The starting design is a 68-residue minibinder against a glycosyltransferase family 4 protein from Bacteroides thetaiotaomicron. Its strand lies between two target strands, sharing backbone hydrogen bonds with both, while its third helix covers a largely nonpolar surface nearby.

Target sequence: MCFEKGISKYIDFIGVSNQVENYLLRSDIFMLPSRDEGFPISILEAMRAGLPIISTNIAGIPEMVFSGINGIVISPCLEDIYDILCHIESYNWSAMGKLSYELYQQKFTLDSMIESYANILNAI

Starting design: PPTRRRIVVQQLFPPGLSPRGREVARAAGFEFSPEYDARLAEALKNPRLRDNYRFNKEVEDIMLDIFN

In silico complex, binder last:
């Protein structure tokens, strides 16, 4: 079940199975305040779009989001969510977004190496 | 306080559907079908999904308070 809503000029809420690309293109910050485990491919998509990430430190997220570098990592609690949103202008989000894209490119390069190896094996 | 920045917030299932959130969604043209609400009610029998729903509703209300 998916639900999407653009509810003000500042906030879009989207579900996990929604197509996020259109929202990423019009946004300055990607936020995933999840309390659940997951490997959210949407964080990779947001990094590819050059967005800084506000996320929790659950499951595979520490492999993609480095607090103070390409985003801010918070606890999955309402107090931390309230605090980061109230102080949203305290951070250089544009600089963090550029670092998100650079980190994504490093990961894409590794995937390209894996793909090249598979192609060599298949040529035999 | 308002910001010049637009934030996209992804919510894990089930999406927050606070009374304020439902009102905003309807104003944006979303129509809550009986089938939608029935599927939500069935999902909320799962305690983990019910906890997500409550959390997502509160996050939605916080954001509406700060940015609206």
């Amino acid at each position: 079940m998916c639900f999407e809503k653009g509810i003000s000029k500042y906030i879009d809420f989207i579900g996990v199975s929604n197509q996020v690309e259109n929202y990423l293109l019009r946004s300055d910050i990607f936020m995933l305040p999840s309390r659940d485990e997951g490997f959210p491919i949407s964080i990779l998509e947001a990094m590819r779009a050059g967005l800084p990430i506000i996320s929790t430190n659950i499951a595979g997220i520490p492999e993609m989001v480095f607090s103070g570098i390409n985003g801010i990592v918070i606890s999955p609690c309402l107090e931390d969510i309230y605090d980061i949103l109230c102080h949203i202008e305290s951070y250089n989000w544009s600089a963090m977004g550029k670092l998100s894209y650079e980190l994504y490119q490093q990961k894409f390069t590794l995937d390209s190496m894996i793909e090249s190896y598979a192609n060599i094996l298949n040529a035999i | 306080p308002p910001t010049r920045r637009r934030i996209v917030v992804q919510q894990l299932f089930p999406p927050g559907l606070s009374p304020r959130g439902r009102e905003v969604a309807r104003a944006a043209g979303f129509e809550f079908s009986p089938e939608y609400d029935a599927r939500l009610a069935e999902a909320l029998k799962n305690p983990r999904l019910r906890d997500n729903y409550r959390f997502n509703k509160e996050v939605e209300d916080i954001m509406l308070d700060i940015f609206n």

All structures and binding outcomes here are computed predictions rather than laboratory measurements. Each candidate carries substitutions in the binder and is compared with the working design, the best so far.

## Candidate 1

Binder Gln11 pairs its backbone with target Ile14, Val24 touches target Ile7, and Ile62 rests on target Leu78 and Tyr82. Does p.Gln11Lys + p.Val24Leu + p.Ile62Phe make binding tighter or looser?

Prediction: Looser. No reliable bound arrangement emerges, so contacts cannot show which substitution is responsible.

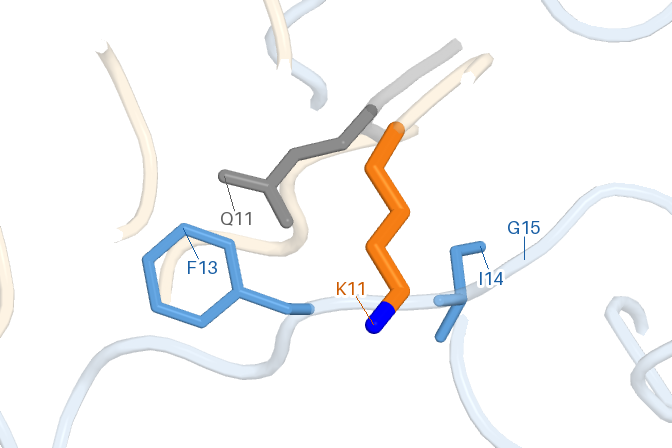
Binder p.Gln11Lys, with the old side chain in gray, the new in orange, and target Phe13, Ile14 and Gly15 in blue. The close-ups each come from a single predicted structure, whose polar contacts are dashed; only those that persist from model to model count as bonds in the text.

## Candidate 2

Binder Val9 sits in the strand against target Phe13 and Pro33, Val24 touches target Ile7, and helical Phe55 meets target Arg35, Pro76, Cys77, Leu78 and Ile81. What does p.Val9Lys + p.Val24Met + p.Phe55Ile do to engagement?

Prediction: Probably much weaker engagement. The binder cannot be placed with confidence. A charge in nonpolar surroundings and the loss of a broad aromatic ring are plausible causes, neither tested alone.

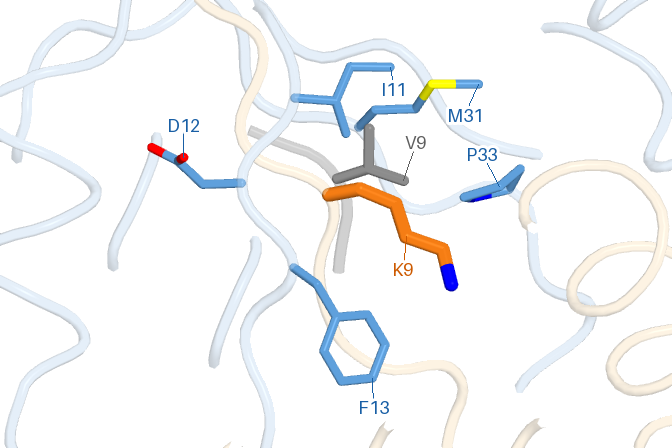
Binder p.Val9Lys beside target Phe13, Met31 and Pro33.

## Candidate 3

Binder Leu64, late in the third helix, touches target Ile7. Does the p.Leu64His variant hold on more tightly?

Prediction: Seemingly not; its grip stays similar. Histidine keeps the same contact, suggesting that leucine is not essential here. The starting design stays in place.

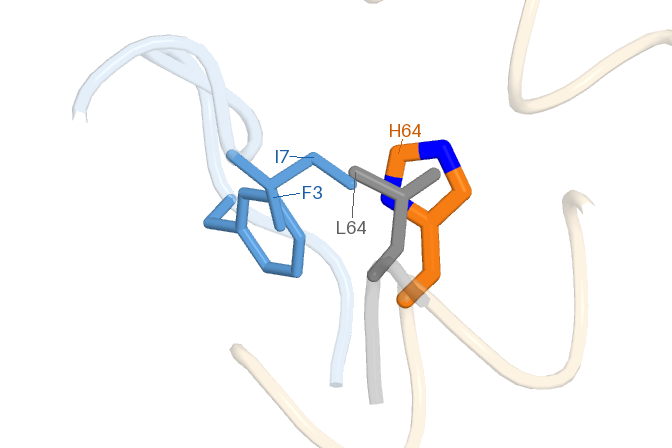
Binder p.Leu64His with target Phe3 and Ile7.

## Candidate 4

Binder Gln11, just beyond the strand, holds target Ile14 through backbone hydrogen bonding alone. Is p.Gln11Leu an upgrade?

Prediction: Yes, an upgrade, and it enters the working design. Leucine preserves the backbone pairing and adds packing against target Phe13 and Pro33, whose nonpolar rings probably suit it better than they suit a polar amide.

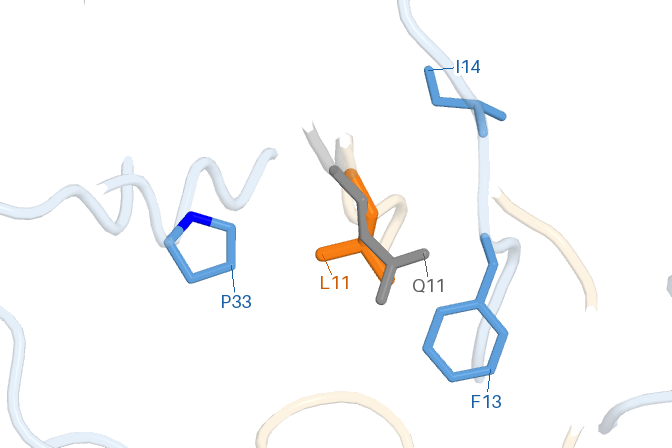
Binder p.Gln11Leu with target Phe13, Ile14 and Pro33.

## Candidate 5

Binder Asn56, in the third helix, hydrogen-bonds to the backbone of target Pro33. Does p.Asn56Gln weaken binding?

Prediction: No, it strengthens it, and the substitution is carried forward. Glutamine makes the same bond, and binder Phe55 now also reaches target Ser34. The extra methylene may let the helix settle more comfortably against this loop.

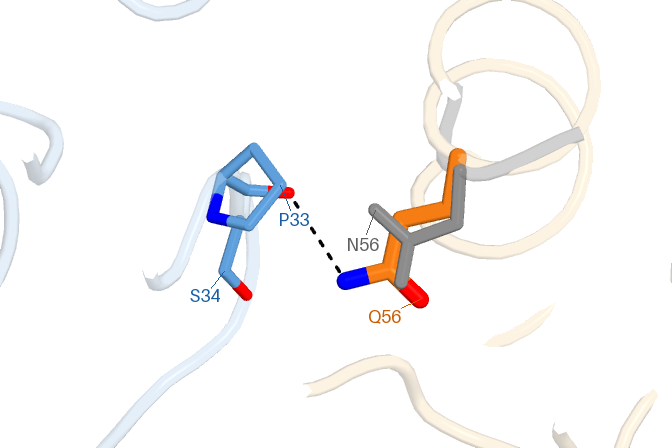
Binder p.Asn56Gln near target Pro33 and Ser34.

## Candidate 6

Binder Asn52, one helical turn earlier, hydrogen-bonds to target Ser34 and the Arg35 backbone, and lies against Arg35 and Asp36. Is the p.Asn52Gln variant a stronger binder than the working design?

Prediction: No, weaker. Glutamine trades those hydrogen bonds for one to target Asp36. The shorter asparagine seems to place its amide at a better distance for this loop, so the same lengthening can help at one position and hurt at another.

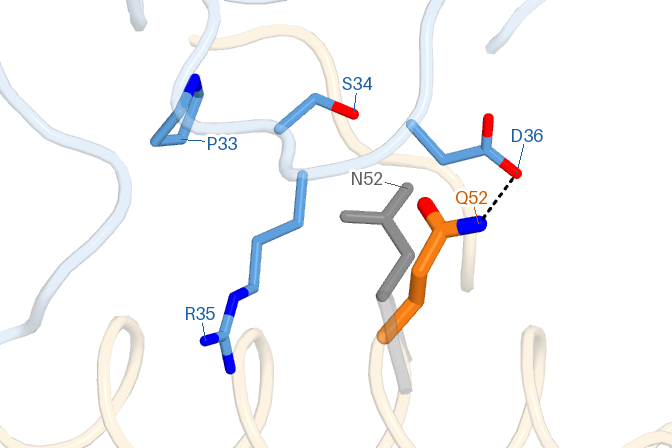
Binder p.Asn52Gln with target Ser34, Arg35 and Asp36.

## Candidate 7

Binder Asp65, in the third helix, makes no lasting target contact. Does p.Asp65Glu make binding tighter or looser?

Prediction: Neither; it binds about as well and is not kept. Glutamate only grazes target Phe3, probably too lightly to matter.

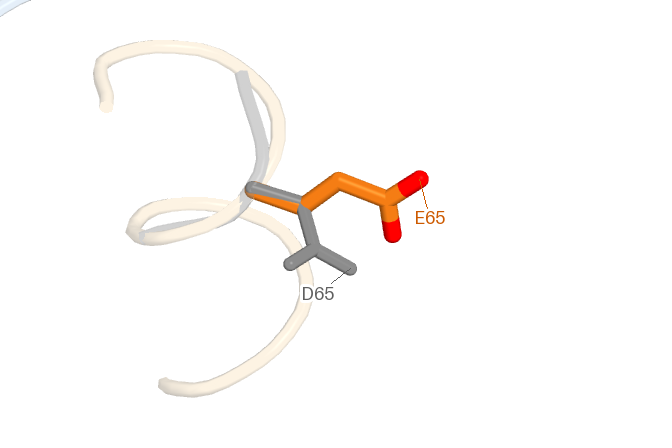
Binder p.Asp65Glu, with no target residue near enough to draw.

## Candidate 8

Binder Glu31 lies in a loop without a persistent target partner. What follows for engagement from p.Glu31Asp?

Prediction: Probably no change. Aspartate also finds no partner and carries the same charge, which likely leaves the interface indifferent.

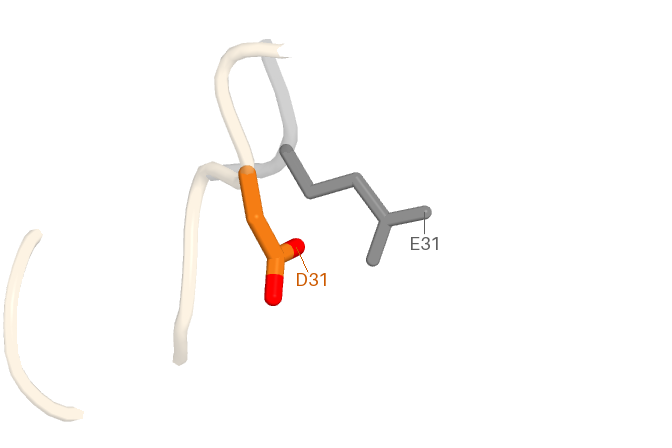
Binder p.Glu31Asp, with no target residue within drawing range.

## Candidate 9

Binder Ile7 in the strand touches target Ile29 and Ile88. Binder Leu11 covers target Phe13 and Pro33 and pairs with Ile14, while binder Phe55 spans target Pro33 to Arg35, Pro76 to Leu78, and Ile81. Does p.Ile7Leu + p.Leu11Pro + p.Phe55Glu give a tighter hold?

Prediction: Seemingly not; the grip loosens greatly. The modelled placement is too uncertain to read. Proline lacks the backbone NH used in strand pairing, and glutamate brings charge to a mostly nonpolar patch, so either could contribute.

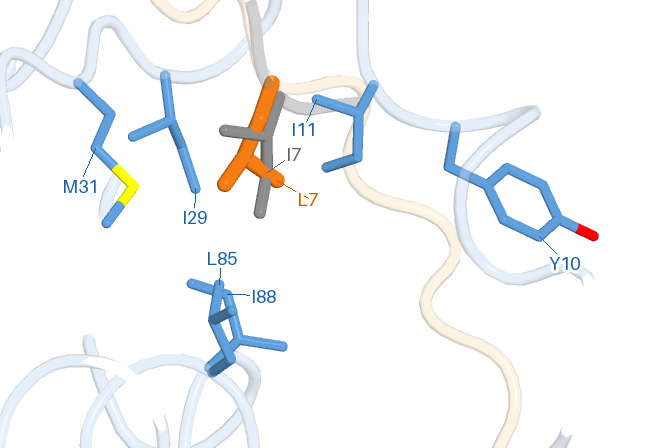
Binder p.Ile7Leu among target Ile29, Met31, Leu85 and Ile88.

## Candidate 10

Binder Phe30, in a loop, leans on target Phe3. Is p.Phe30Tyr an upgrade?

Prediction: No, more of a sidegrade. Tyrosine leaves that partner and merely brushes target Phe13 and Tyr23, suggesting that the original contact contributes little.

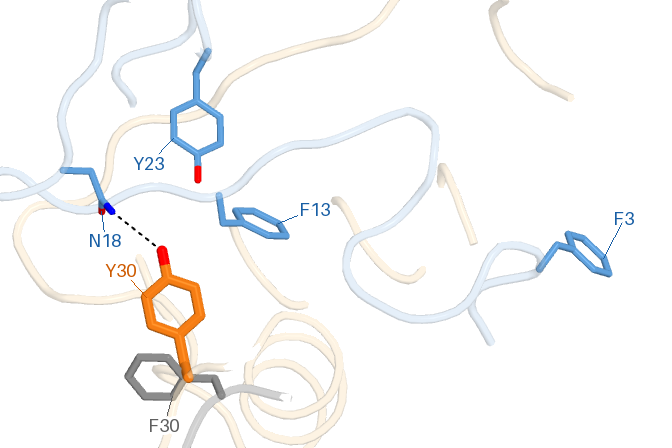
Binder p.Phe30Tyr with target Phe3, Phe13 and Tyr23.

## Candidate 11

Along the binder's third helix, Leu49 skims target Asp36, Gln56 bonds to the backbone of target Pro33, and Glu60 rests on target Phe13. Does p.Leu49Met + p.Gln56Glu + p.Glu60Asp weaken binding?

Prediction: Yes, by a large margin. In the binder, Met49 keeps the glancing contact, Glu56 loses its hold, and the shorter Asp60 hardly reaches its partner. Charged glutamate cannot donate a hydrogen bond to a backbone carbonyl, a likely cause, although the substitutions are not separated.

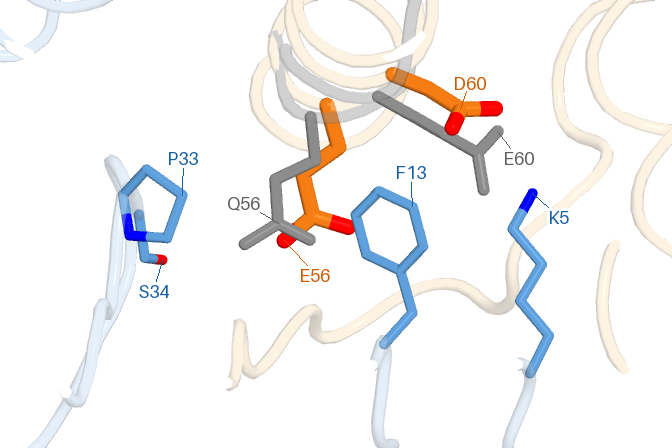
Binder p.Gln56Glu + p.Glu60Asp with target Lys5, Phe13, Pro33 and Ser34.

## Candidate 12

Binder Arg5, just before the strand, lies against target Asp28, Ile29 and Trp93 and forms a salt bridge with Glu89. Is the p.Arg5Ile variant a stronger binder?

Prediction: No, equivalent, so arginine stays. Isoleucine contacts target Ile29 and Ile88, and this nonpolar packing may offset the lost salt bridge.

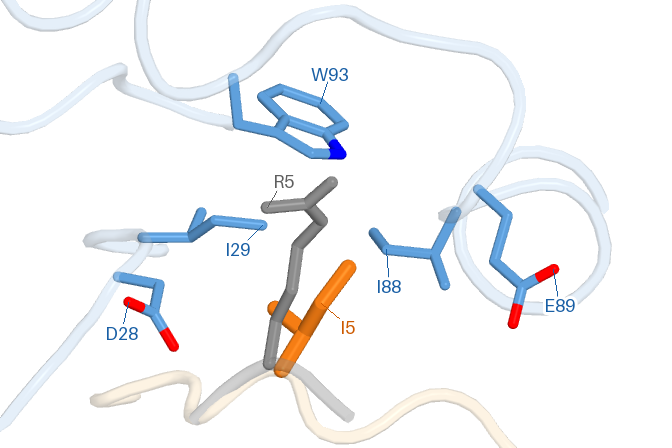
Binder p.Arg5Ile near target Ile29, Ile88, Glu89 and Trp93.

## Candidate 13

Binder Arg5 still meets target Asp28, Ile29, Glu89 and Trp93. Binder Pro14, in a loop, lies along target Phe13 to Gly15, and binder Asp65 has no regular partner. Does p.Arg5Tyr + p.Pro14Gln + p.Asp65Glu make binding tighter or looser?

Prediction: Tighter, and all three join the working design. Tyr5 packs against arginine's former partners without the salt bridge, Gln14 just grazes target Gly15, and Glu65 stays free. An aromatic ring beside target Trp93 may help, and p.Asp65Glu alone looks neutral, but the gain cannot be assigned to any one substitution.

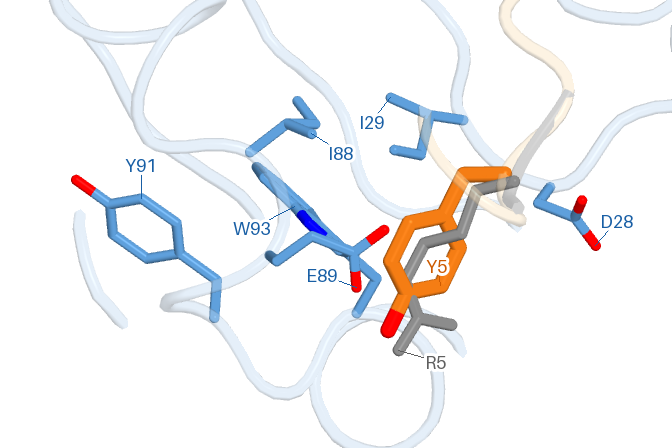
Binder p.Arg5Tyr with target Asp28, Ile29, Glu89 and Trp93.

## Candidate 14

Binder Ile7 touches target Ile29 and Ile88, while in the third helix Asp51 forms a salt bridge with target Arg35 and Glu60 meets target Phe13. How does p.Ile7Tyr + p.Asp51Gln + p.Glu60Tyr affect engagement?

Prediction: Probably weaker engagement. Tyr7 keeps the strand pairing and reaches target Ile11, Ile29, Met31 and Leu85, and Tyr60 stays on target Phe13. However, Gln51 loses the salt bridge, and binder Thr3 and Arg4 lose hydrogen bonds to target Glu89. These losses may together outweigh the new packing.

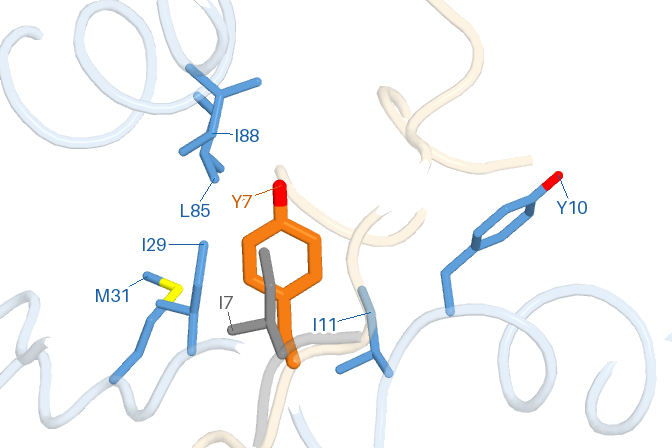
Binder p.Ile7Tyr among target Ile11, Ile29, Met31 and Leu85.

## Candidate 15

Binder Arg6, in the strand, forms a salt bridge with target Asp12 and bonds to the backbones of Ser8 and Lys9. Binder Glu23, in the first helix, has no stable contact, and Asp51 pairs with target Arg35. Does p.Arg6Ala + p.Glu23Asp + p.Asp51Pro tighten the hold?

Prediction: Seemingly not; the grip loosens. Ala6 retains the strand pairing but loses arginine's polar links, Asp23 remains unengaged, and Pro51 gives up its salt bridge. Either loss could matter, as could proline's tendency to disturb helices.

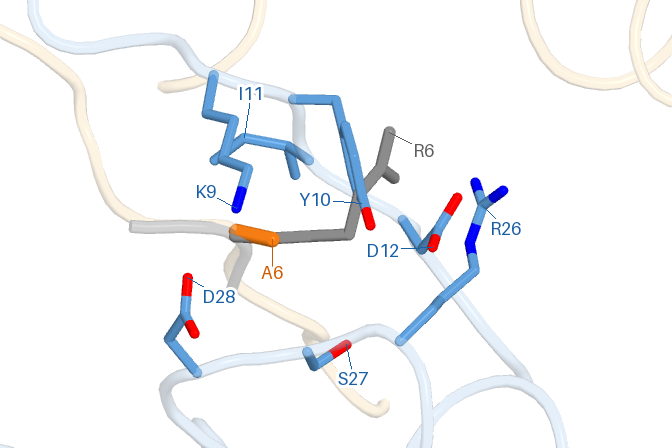
Binder p.Arg6Ala near target Lys9, Asp12, Arg26 and Asp28.

## Candidate 16

In the working design, binder Leu64 now rests on target Phe13. Is p.Leu64Val an upgrade?

Prediction: No, a sidegrade. Valine touches target Ile7 instead. Together with the histidine result, this suggests a tolerant position.

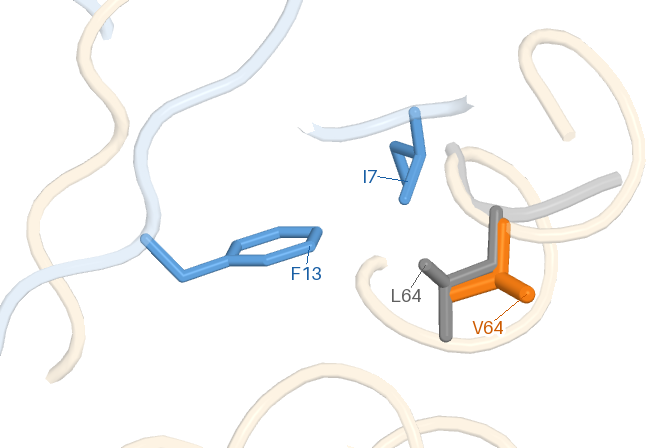
Binder p.Leu64Val with target Ile7 and Phe13.

## Candidate 17

Binder Arg20, in the first helix, has no sustained contact with the target. Does p.Arg20Met weaken binding?

Prediction: Yes, it does. Methionine has no target partner either, and the contacts do not explain the decline.

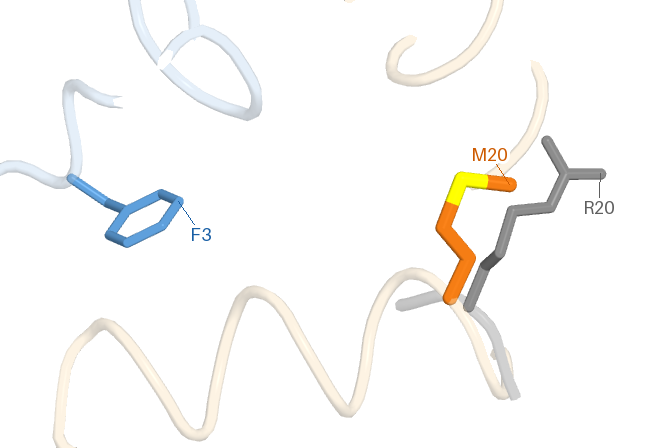
Binder p.Arg20Met with target Phe3.

## Candidate 18

Binder Ile7 pairs its backbone with target Tyr10 and Asp12 and sets its side chain against Ile29 and Ile88. Does p.Ile7Leu alone give a stronger binder?

Prediction: No, an equivalent one, and it is not kept. Leucine loses that packing but preserves the backbone bonds, which may matter more. This points toward the other substitutions as the cause of the large decline in candidate 9, although the working design has changed since.

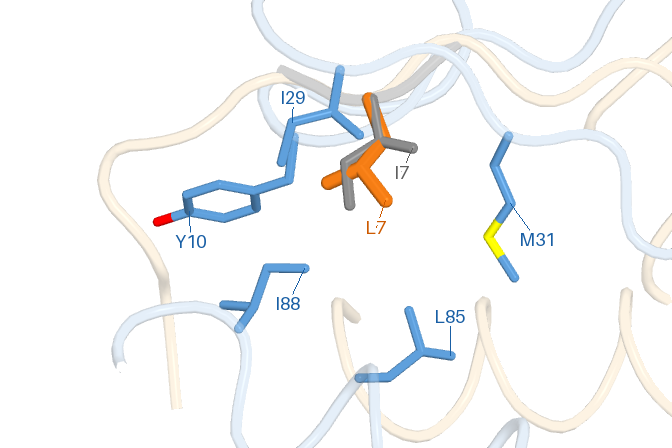
Binder p.Ile7Leu with target Tyr10, Ile29 and Ile88.

## The resulting design

The best design overall is candidate 13, which is predicted to bind far better than the start. It carries p.Arg5Tyr + p.Gln11Leu + p.Pro14Gln + p.Asn56Gln + p.Asp65Glu.

Final sequence: PPTRYRIVVQLLFQPGLSPRGREVARAAGFEFSPEYDARLAEALKNPRLRDNYRFQKEVEDIMLEIFN

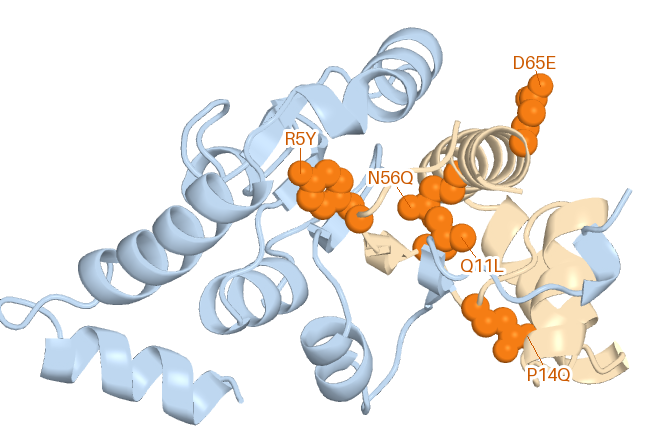
The whole final complex, with the target in pale blue, the binder in pale orange, and side chains that differ from the start as orange spheres.

The predictions favor a binder whose residues 6 to 11 pair by their backbones with the target's strands. Along this stretch, Arg6 supplies a positive charge for target Asp12, Gln10 bonds to target Gly15 and Ser42, and nonpolar Val9 and Leu11 cover target Phe13. Binder position 5 does not appear to need a charge and accommodates isoleucine or tyrosine.

On the binder's third helix, the modelled interface rests on a nonpolar face of Phe55, Val59, Ile62, Met63, Ile66 and Phe67. Beside it, the target loop from Pro33 to Asp36 favors precisely sized hydrogen-bonding partners, namely asparagine at binder position 52 and glutamine at 56, with binder Arg48 and Asp51 supplying complementary charges. Binder positions 30, 31, 64 and 65 tolerate the changes tried.

The predictions disfavor combinations that put charge at binder positions 9, 11, 55 or 56, introduce proline at 11 or 51, or remove the salt bridges at 6 and 51, though none of these changes is tested alone. They also favor keeping binder Arg20, even without a direct target contact.